# Shaping a minibinder for ribonuclease VapC

The target is the bacterial ribonuclease VapC.

Target sequence: MTYLLDVNVLIALINPSHIHSSVAHDWFASRAKESWATCPIVENGVVRILGNPRYPFSPAQSSPAGVARILSELRAIPGHVFWPDAVSLFDDAIVDLSRLRHSKEVTDTYLLALASSKGGKLATFDTHIATYTVRGGADALHLIPTA

Starting binder sequence: MKVEKINGIPVVIVTRDTKEEAEEVKREVLEYRKKNSPHSKNPLKIEVEKDKDGKWEVKIYQALAALFLKILRLDSQ

The predicted pose of the binder on its target:
């Protein structure tokens, strides 16, 4: 089983001051470290968010370049695979576009579709991920327990 | 294991009873990083210092330190 890590999970792994840092480390070490994935959207998201000087408690206290160096080391941990953007929201075999109700669901739908297409799961802390937009989407979601 | 801010930088700290045990933690973290990222130019600062109670602190000035310690099973002391 390969886990595509959502941005919120990656930030929790990198930022030791994050509220879910301990949960993310425990989950990764026990469950995900054998086989886990990133894709361009989540990698770009981490660099953008943690590289913003207005982000409170950024561990790097630095530019996007500094965050990219940290993320490069994370990607070097054994078990990592990079998934290119090989799916489309317009692939009707994977995505049911008629069920996209809110613009905020677009990125989540894409990530869930990518994970489903790879036979993996999207790992996230977000309890509000809509799975009905992806055919078989409920089986492609992994909610990391936080309590 | 604990996380403290030192001069605005998050620092991961684990404690050992002896200097030798603390130096072994330092070596294991450095070896793990060297194995996985042999060409990294990211600084990895690790200090081994005796605290006021006579314990030995391993201070790791790196964002991924807590994850490395967890993977290596070195985080529990």
């Amino acid at each position: 089983m390969t886990y595509l890590l959502d941005v919120n999970v990656l930030i929790a792994l990198i930022n030791p001051s994050h509220i879910h840092s301990s949960v993310a480390h425990d989950w990764f070490a026990s469950r995900a470290k054998e086989s886990w994935a990133t894709c361009p959207i989540v990698e770009n998201g981490v660099v953008r968010i943690l590289g913003n000087p207005r982000y409170p408690f950024s561990p790097a206290q630095s530019s996007p370049a500094g965050v990219a160096r940290i993320l490069s080391e994370l990607r070097a941990i054994p078990g990592h695979v990079f998934w290119p953007d090989a799916v489309s929201l317009f692939d009707d075999a994977i995505v049911d576009l008629s069920r996209l109700r809110h613009s905020k669901e677009v990125t989540d739908t894409y990530l869930l579709a990518l994970a489903s297409s790879k036979g993996g799961k999207l790992a996230t802390f977000d309890t509000h991920i809509a799975t009905y937009t992806v055919r078989g989407g409920a089986d492609a979601l992994h909610l990391i327990p936080t309590a | 294991m604990k996380v403290e801010k030192i001069n605005g930088i998050p620092v991961v700290i684990v404690t050992r009873d002896t200097k030798e045990e603390a130096e072994e933690v330092k070596r294991e973290v450095l070896e793990y990083r060297k194995k996985n990222s042999p060409h990294s130019k990211n600084p990895l600062k690790i200090e081994v210092e005796k605290d006021k109670d006579g314990k030995w602190e391993v201070k790791i000035y790196q964002a991924l330190a807590a994850l490395f310690l967890k993977i290596l099973r070195l985080d529990s002391q």

All structures and binding effects described here are computed predictions, not measurements.

## The binder's second helix

The first candidate makes two substitutions in the starting binder, our initial reference: Phe68Asp and Ile71Phe. Both sit in the second helix, where Phe68 rests against the target's Ile77, and Ile71 against the target's Phe28 and Ile77.

With this pair, the binder likely ranks far below the reference. No reliable bound arrangement emerges. A charge beside a nonpolar surface could be costly, as could a bulky ring at 71, but their effects cannot be separated.

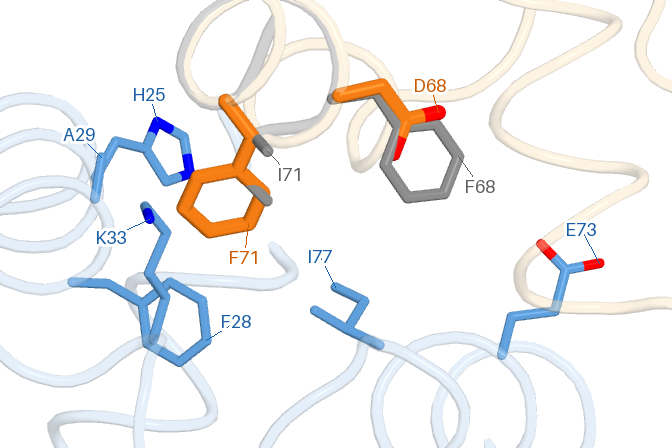
Phe68Asp and Ile71Phe overlaid on the reference pose, with old side chains gray, new ones orange, and target residues, including Phe28 and Ile77, blue. These views use one predicted model apiece and draw its polar contacts as dashes; the description keeps to bonds found in a majority of the models.

Next come Asn42Lys and Leu64Pro. The binder's loop residue Asn42 touches the target's Arg69 and hydrogen-bonds to its Glu73, while Leu64, in the second helix, nestles among the target's Ile14, Ile70, Glu73 and Leu74.

Carrying both, the binder is predicted to attach far less firmly, and its placement becomes uncertain. Proline may distort the helix and leave leucine's space unfilled, while lysine may be repelled by the target's Arg69.

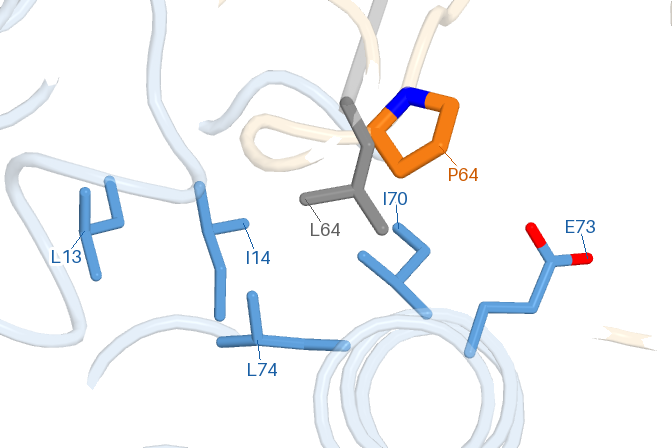
Leu64Pro overlaid on the reference pose, with target residues Ile14, Ile70, Glu73 and Leu74.

Gln62Leu changes a binder loop residue that grazes the target's Glu73, and Phe68Gln replaces the ring lying against the target's Ile77.

Once these are made, the binder is expected to grip more loosely than the reference. There is no dependable pose to inspect, though a polar amide plausibly makes a poorer neighbor for isoleucine than a ring does.

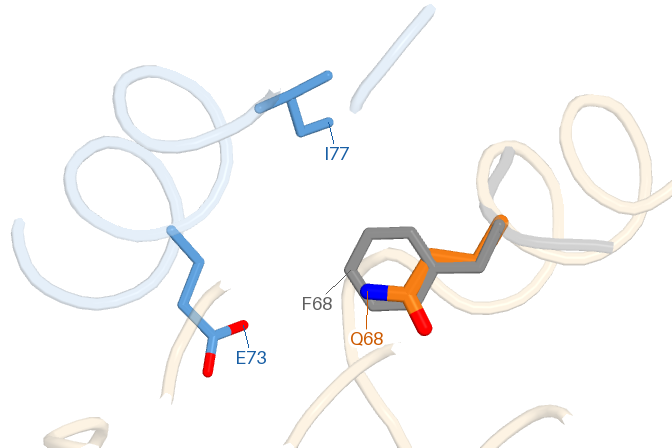
Phe68Gln with target residues Glu73 and Ile77.

## The second strand and the helix face

Pro10Gly alters the binder's second strand where it meets the target's Pro16 and Pro59. It comes with Lys70Leu, replacing a second-helix lysine that leans on the target's His25 and forms a salt bridge with its Asp26.

This variant shows a large loss in predicted affinity, with no convincing docked position. Leucine cannot keep the salt bridge, and glycine has no side chain to pack, so either could be responsible.

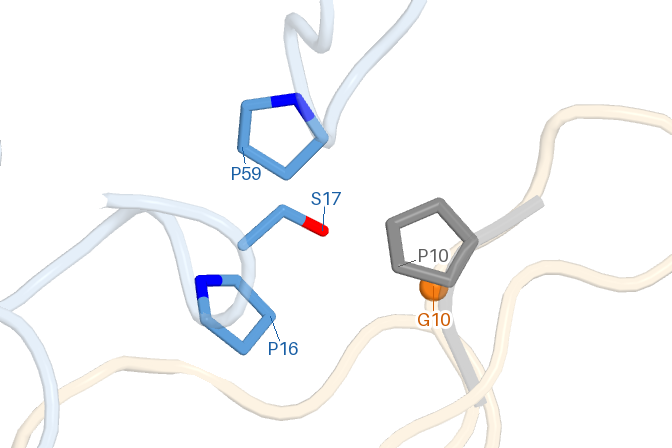
Pro10Gly overlaid on the reference pose, with target residues Pro16, Ser17 and Pro59.

Ala66Leu and Lys70Tyr lie a turn apart on the second helix. Ala66 only brushes the target's His25, while Lys70 contacts that histidine and pairs with the target's Asp26.

In this variant, modelled recognition is much poorer than in the reference, and the binding geometry is unresolved. Losing the charge pair may matter again, or the larger side chains may crowd the histidine.

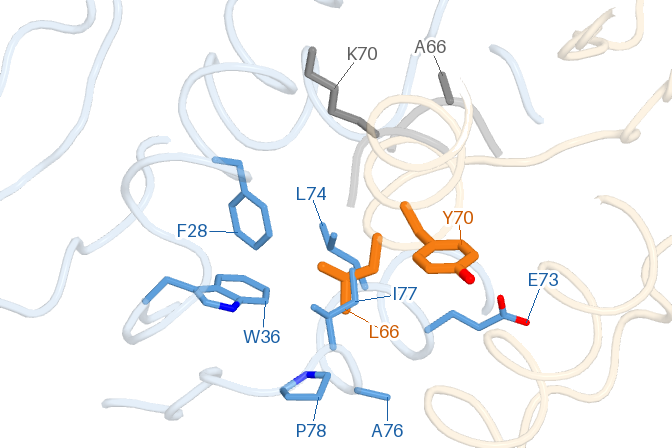
Ala66Leu and Lys70Tyr overlaid on the reference pose, with target residues including Phe28, Glu73 and Ile77.

Tyr32Pro changes a first-helix residue at the fringe of the target's Ile77 and Pro78. Its partner, Leu67Arg, replaces a second-helix leucine seated against the target's Leu13, His25 and Phe28.

With these substitutions, the binder likely ranks far below the reference. No trustworthy complex is found. Proline tends to break helices, and arginine would bring charge into a largely nonpolar spot, so both are suspects.

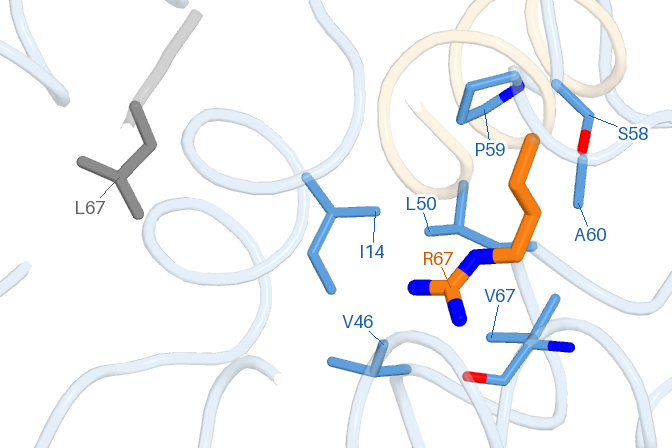
Leu67Arg overlaid on the reference pose, with target residues including Ile14, Val46 and Leu50.

## Around the target's Glu73 and Pro16

The next candidate combines Ser37Val, at a binder loop position skimming the target's Glu73 and Ala76, with Phe68Ile, which removes the ring touching the target's Ile77.

Carrying these, the binder is predicted to attach about as firmly, so the reference stays. Val37 now settles against the target's Glu73 and Ala76, while Ile68 makes no lasting contact. A gain may offset a loss, or neither may matter much.

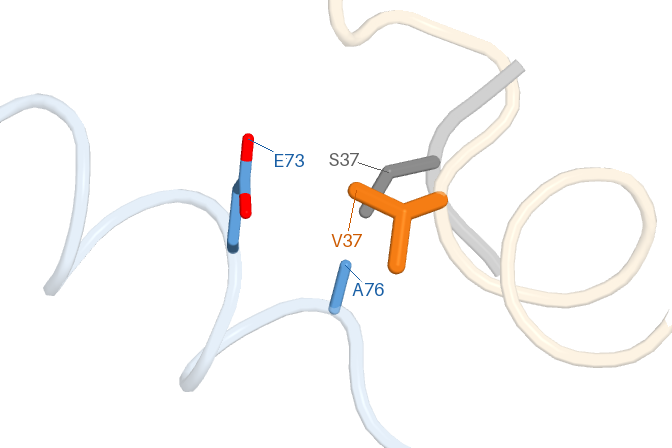
Ser37Val with target residues Glu73 and Ala76.

Val3Glu replaces a first-strand valine resting on the target's Pro16. Alongside it, Arg33Tyr replaces a first-helix arginine salt-bridged to the target's Glu73.

Once both are made, the expected grip is looser than the reference's. Glu3 hardly reaches the proline, and Tyr33 offers the glutamate a neutral hydrogen bond. Reduced packing and the lost charge attraction could each contribute.

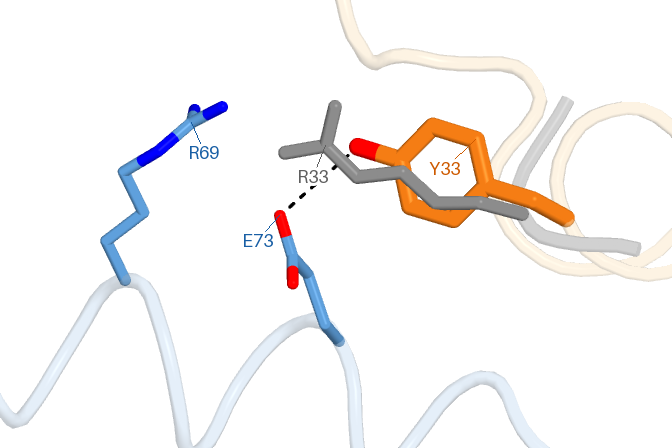
Arg33Tyr with target residues Arg69 and Glu73.

Pro10Ser revisits the binder proline facing the target's Pro16 and Pro59, while Ala63Tyr enlarges a loop residue touching the target's Ile70.

The result is a loss in predicted affinity. Ser10 hydrogen-bonds to the target's Ser17, and Tyr63 spans the target's Pro16, Pro59 and Ile70. These contacts look reasonable and do not explain the decline, although serine may be a poor substitute for nonpolar packing.

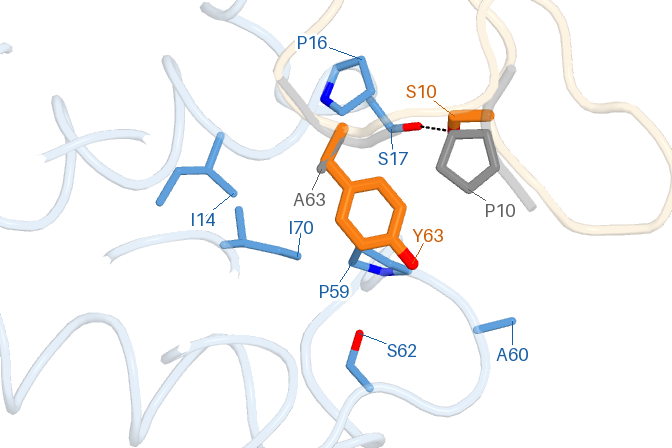
Pro10Ser and Ala63Tyr with target residues including Pro16, Ser17, Pro59 and Ile70.

## The target's Phe28 and Ile77 patch

Ile71Leu reshapes the binder side chain lying against the target's Phe28 and Ile77. Gln77Asn shortens the binder's own last residue, which has no persistent target contact.

In this variant, predicted recognition improves, and it becomes the reference with both substitutions carried forward. Leu71 keeps the old partners and also reaches the target's Ala29 and Lys33, while the binder's Asn77 stays unengaged. Leucine branches farther from the backbone than isoleucine, which may fit this patch better, though the substitution is not tested alone.

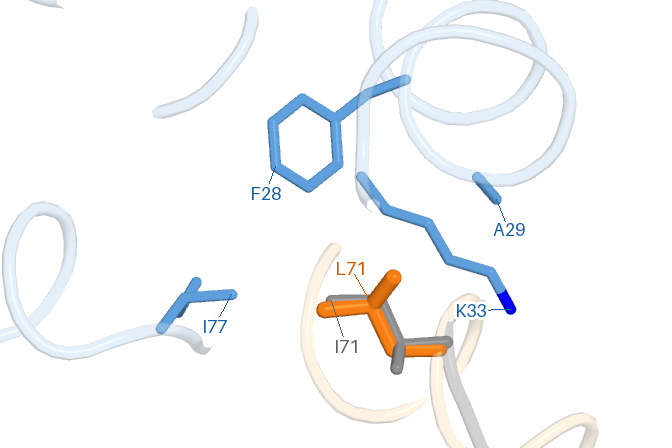
Ile71Leu with target residues Phe28, Ala29, Lys33 and Ile77.

Phe68His and Lys70Trp follow. In the new reference, Phe68 still meets the target's Ile77, and Lys70 lies along the target's His25, Asp26 and Ala29, keeping its salt bridge.

With this pair, the binder likely ranks far below the reference and has no well-defined bound position. Tryptophan cannot pair charges with aspartate, and histidine is more polar than phenylalanine; either could weaken the helix's hold.

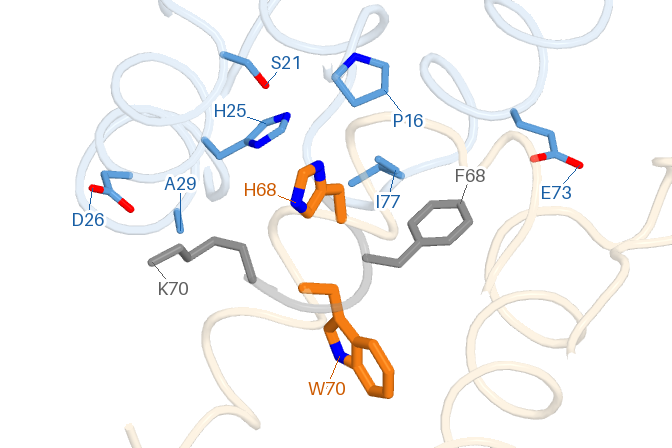
Phe68His and Lys70Trp overlaid on the reference pose, with target residues including His25, Asp26 and Ile77.

Val3Met and Leu71Met put methionine at separate binder sites. Val3 touches the target's Pro16, and Leu71 covers the target's Phe28, Ala29, Lys33 and Ile77.

Carrying both, the binder is expected to attach far less firmly, and it cannot be placed with confidence. Since methionine is also nonpolar, shape or flexibility probably matters at one or both sites.

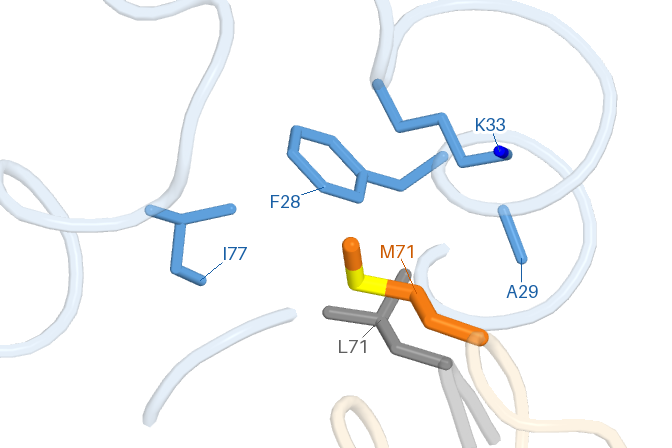
Leu71Met with target residues Phe28, Ala29, Lys33 and Ile77.

Leu67Phe enlarges a binder residue now touching the target's His25, Phe28 and Ile77. One turn along, Leu71Ala trims the leucine that shares the latter two partners.

Once these are made, the modelled grip is far looser than the reference's, with no credible pose. Extra bulk at one site apparently does not make up for a gap at the next, and the ring may itself fit poorly.

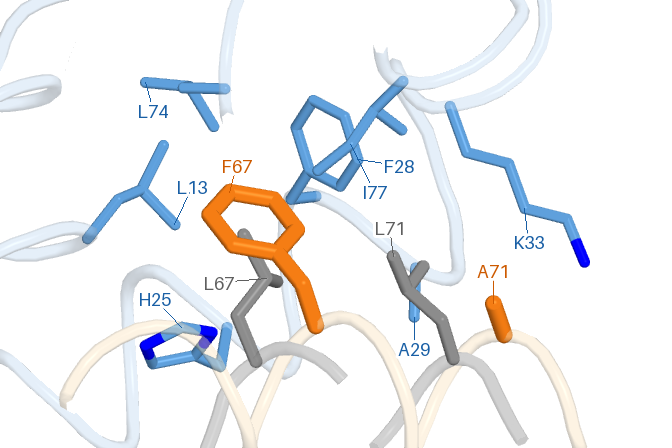
Leu67Phe and Leu71Ala with target residues including His25, Phe28 and Ile77.

## Along the target helix bearing Arg69 and Glu73

Lys41Leu changes a binder loop residue in glancing contact with the target's Arg69. Phe68Tyr adds a hydroxyl to the ring beside the target's Ile77.

This variant brings a gain in predicted affinity, and both substitutions pass into the new reference. Tyr68 hydrogen-bonds to the target's Glu73, while Leu41 still only grazes the arginine. The new bond is a plausible cause, but removing a positive charge near the target's Arg69 could also help.

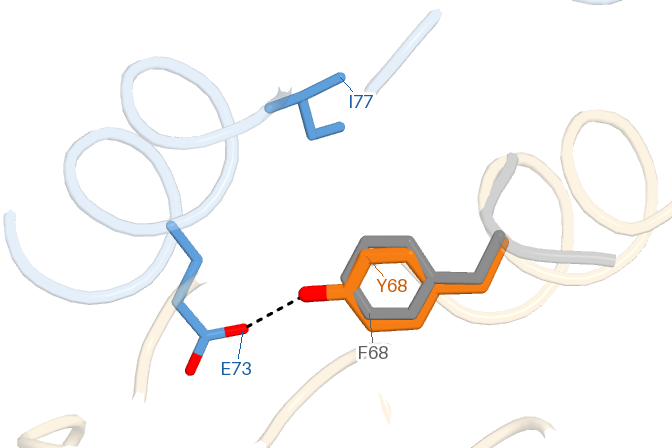
Phe68Tyr with target residues Glu73 and Ile77.

Leu41Trp enlarges that loop residue at the edge of the target's Arg69. Leu71Ile restores the original isoleucine where leucine spans the target's Phe28, Ala29, Lys33 and Ile77.

Here, computed recognition is much poorer than in the reference. Trp41 lies against the arginine, but Ile71 retains only the target's Ile77. That shrunken footprint supports the idea that leucine's shape matters, although tryptophan may carry its own cost.

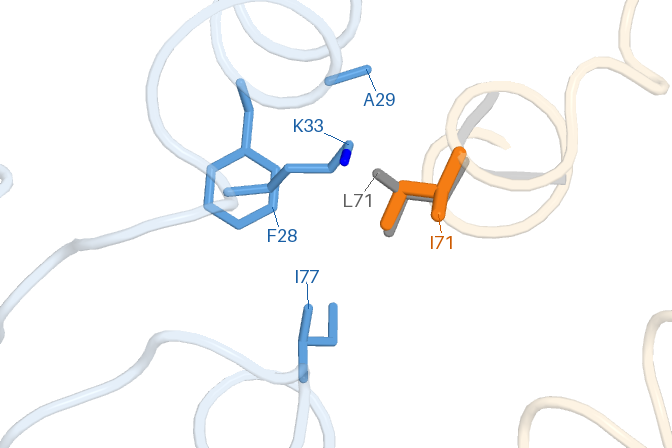
Leu71Ile with target residues Phe28, Ala29, Lys33 and Ile77.

Arg33Pro replaces the binder arginine paired with the target's Glu73, and Leu71Trp replaces the leucine on the target's Phe28 and Ile77 patch.

With these, the binder likely ranks far below the reference, and no clear binding mode appears. Proline gives up the salt bridge and may kink the first helix, while tryptophan may be too large for leucine's seat.

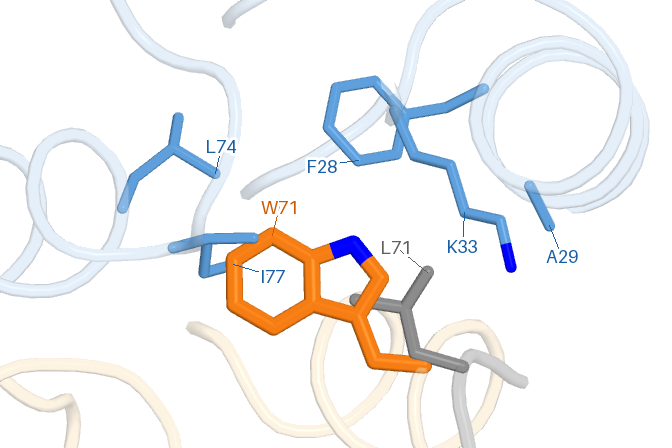
Leu71Trp overlaid on the reference pose, with target residues including Phe28, Lys33 and Ile77.

Ser37Gln lengthens the binder loop residue that skims the target's Glu73 and Ala76. Tyr68Ser replaces the tyrosine hydrogen-bonded to that same glutamate.

Carrying both, the binder is predicted to attach far less firmly, leaving its contacts uncertain. Serine keeps a hydroxyl but is probably too short to deliver it to the glutamate, and glutamine might crowd the loop.

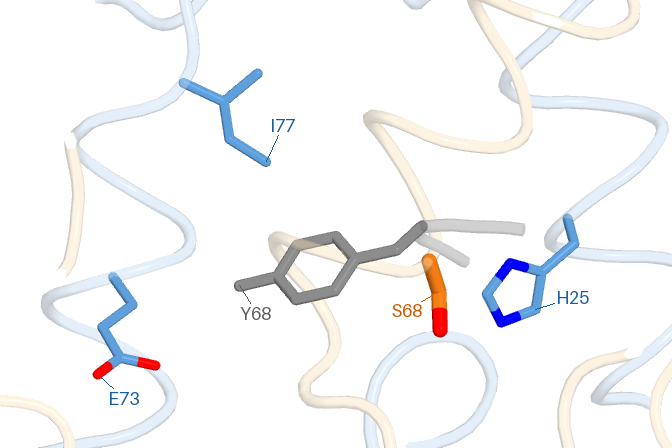
Tyr68Ser with target residues His25, Glu73 and Ile77.

## The second strand and the target's loops

Ile9Glu and Pro10Leu change neighbors on the binder's second strand. In the current reference, Ile9 touches the target's Gln61, and Pro10 the target's Pro16.

Once these are made, the binder is expected to grip more tightly, and it becomes the reference. Leu10 keeps the target's Pro16 and adds its Phe57, while Glu9 only brushes its Ser58. Elsewhere, the binder's Asn42 gains packing against the target's Ile70, and Tyr68 against the target's Glu73. Leucine's longer nonpolar reach may help seat the binder, though a contribution from Glu9 cannot be excluded.

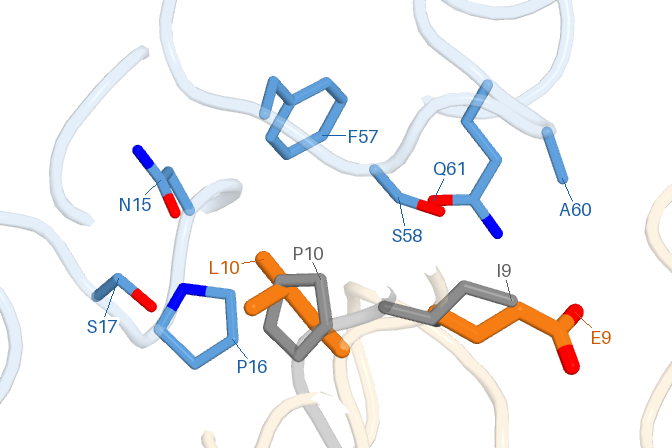
Ile9Glu and Pro10Leu with target residues including Pro16, Phe57, Ser58 and Gln61.

## The whole interface

That candidate is the best overall, with predicted binding far better than the starting design's. It carries Ile9Glu, Pro10Leu, Lys41Leu, Phe68Tyr, Ile71Leu and Gln77Asn, and its interface is modelled with confidence.

Final binder sequence: MKVEKINGELVVIVTRDTKEEAEEVKREVLEYRKKNSPHSLNPLKIEVEKDKDGKWEVKIYQALAALYLKLLRLDSN

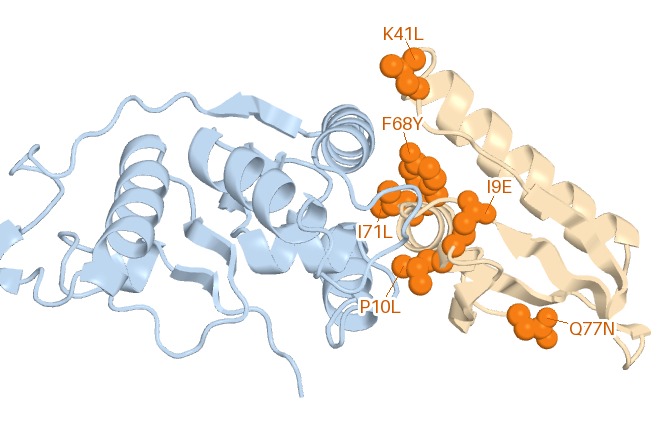
The final complex, with the target pale blue, the binder pale orange, and side chains that differ from the start as orange spheres.

Because substitutions come in pairs, each positional preference is an inference. The predictions favor a row of leucines on the binder's second helix: Leu64 against the target's Ile14, Ile70 and Leu74, Leu67 against its His25 and Phe28, and Leu71 across its Phe28, Ala29, Lys33 and Ile77. Nonpolar character alone seems insufficient at 71, where candidates replacing leucine with methionine, alanine, isoleucine or tryptophan all fare far worse in the predictions.

Beside this row, the target's acidic residues appear to want partners. Binder Lys70 pairs with the target's Asp26, and binder Arg33 with the target's Glu73, which also accepts hydrogen bonds from the binder's Ser40, Asn42, Gln62 and Tyr68. Isoleucine is tolerated at 68 in one pairing, but tyrosine reaches the glutamate while also touching the target's Ile77. On the binder's strands, nonpolar Val3, Leu10 and Val12 gather around the target's Pro16, with Leu10 extending to its Phe57.

The predictions disfavor prolines in the binder's helices, charges on its nonpolar contact sites, very small side chains at 10, 68 or 71, and the loss of either salt bridge. They favor closely fitting leucines, flanked by positive charges and hydrogen-bond donors that reach the target's Asp26 and Glu73.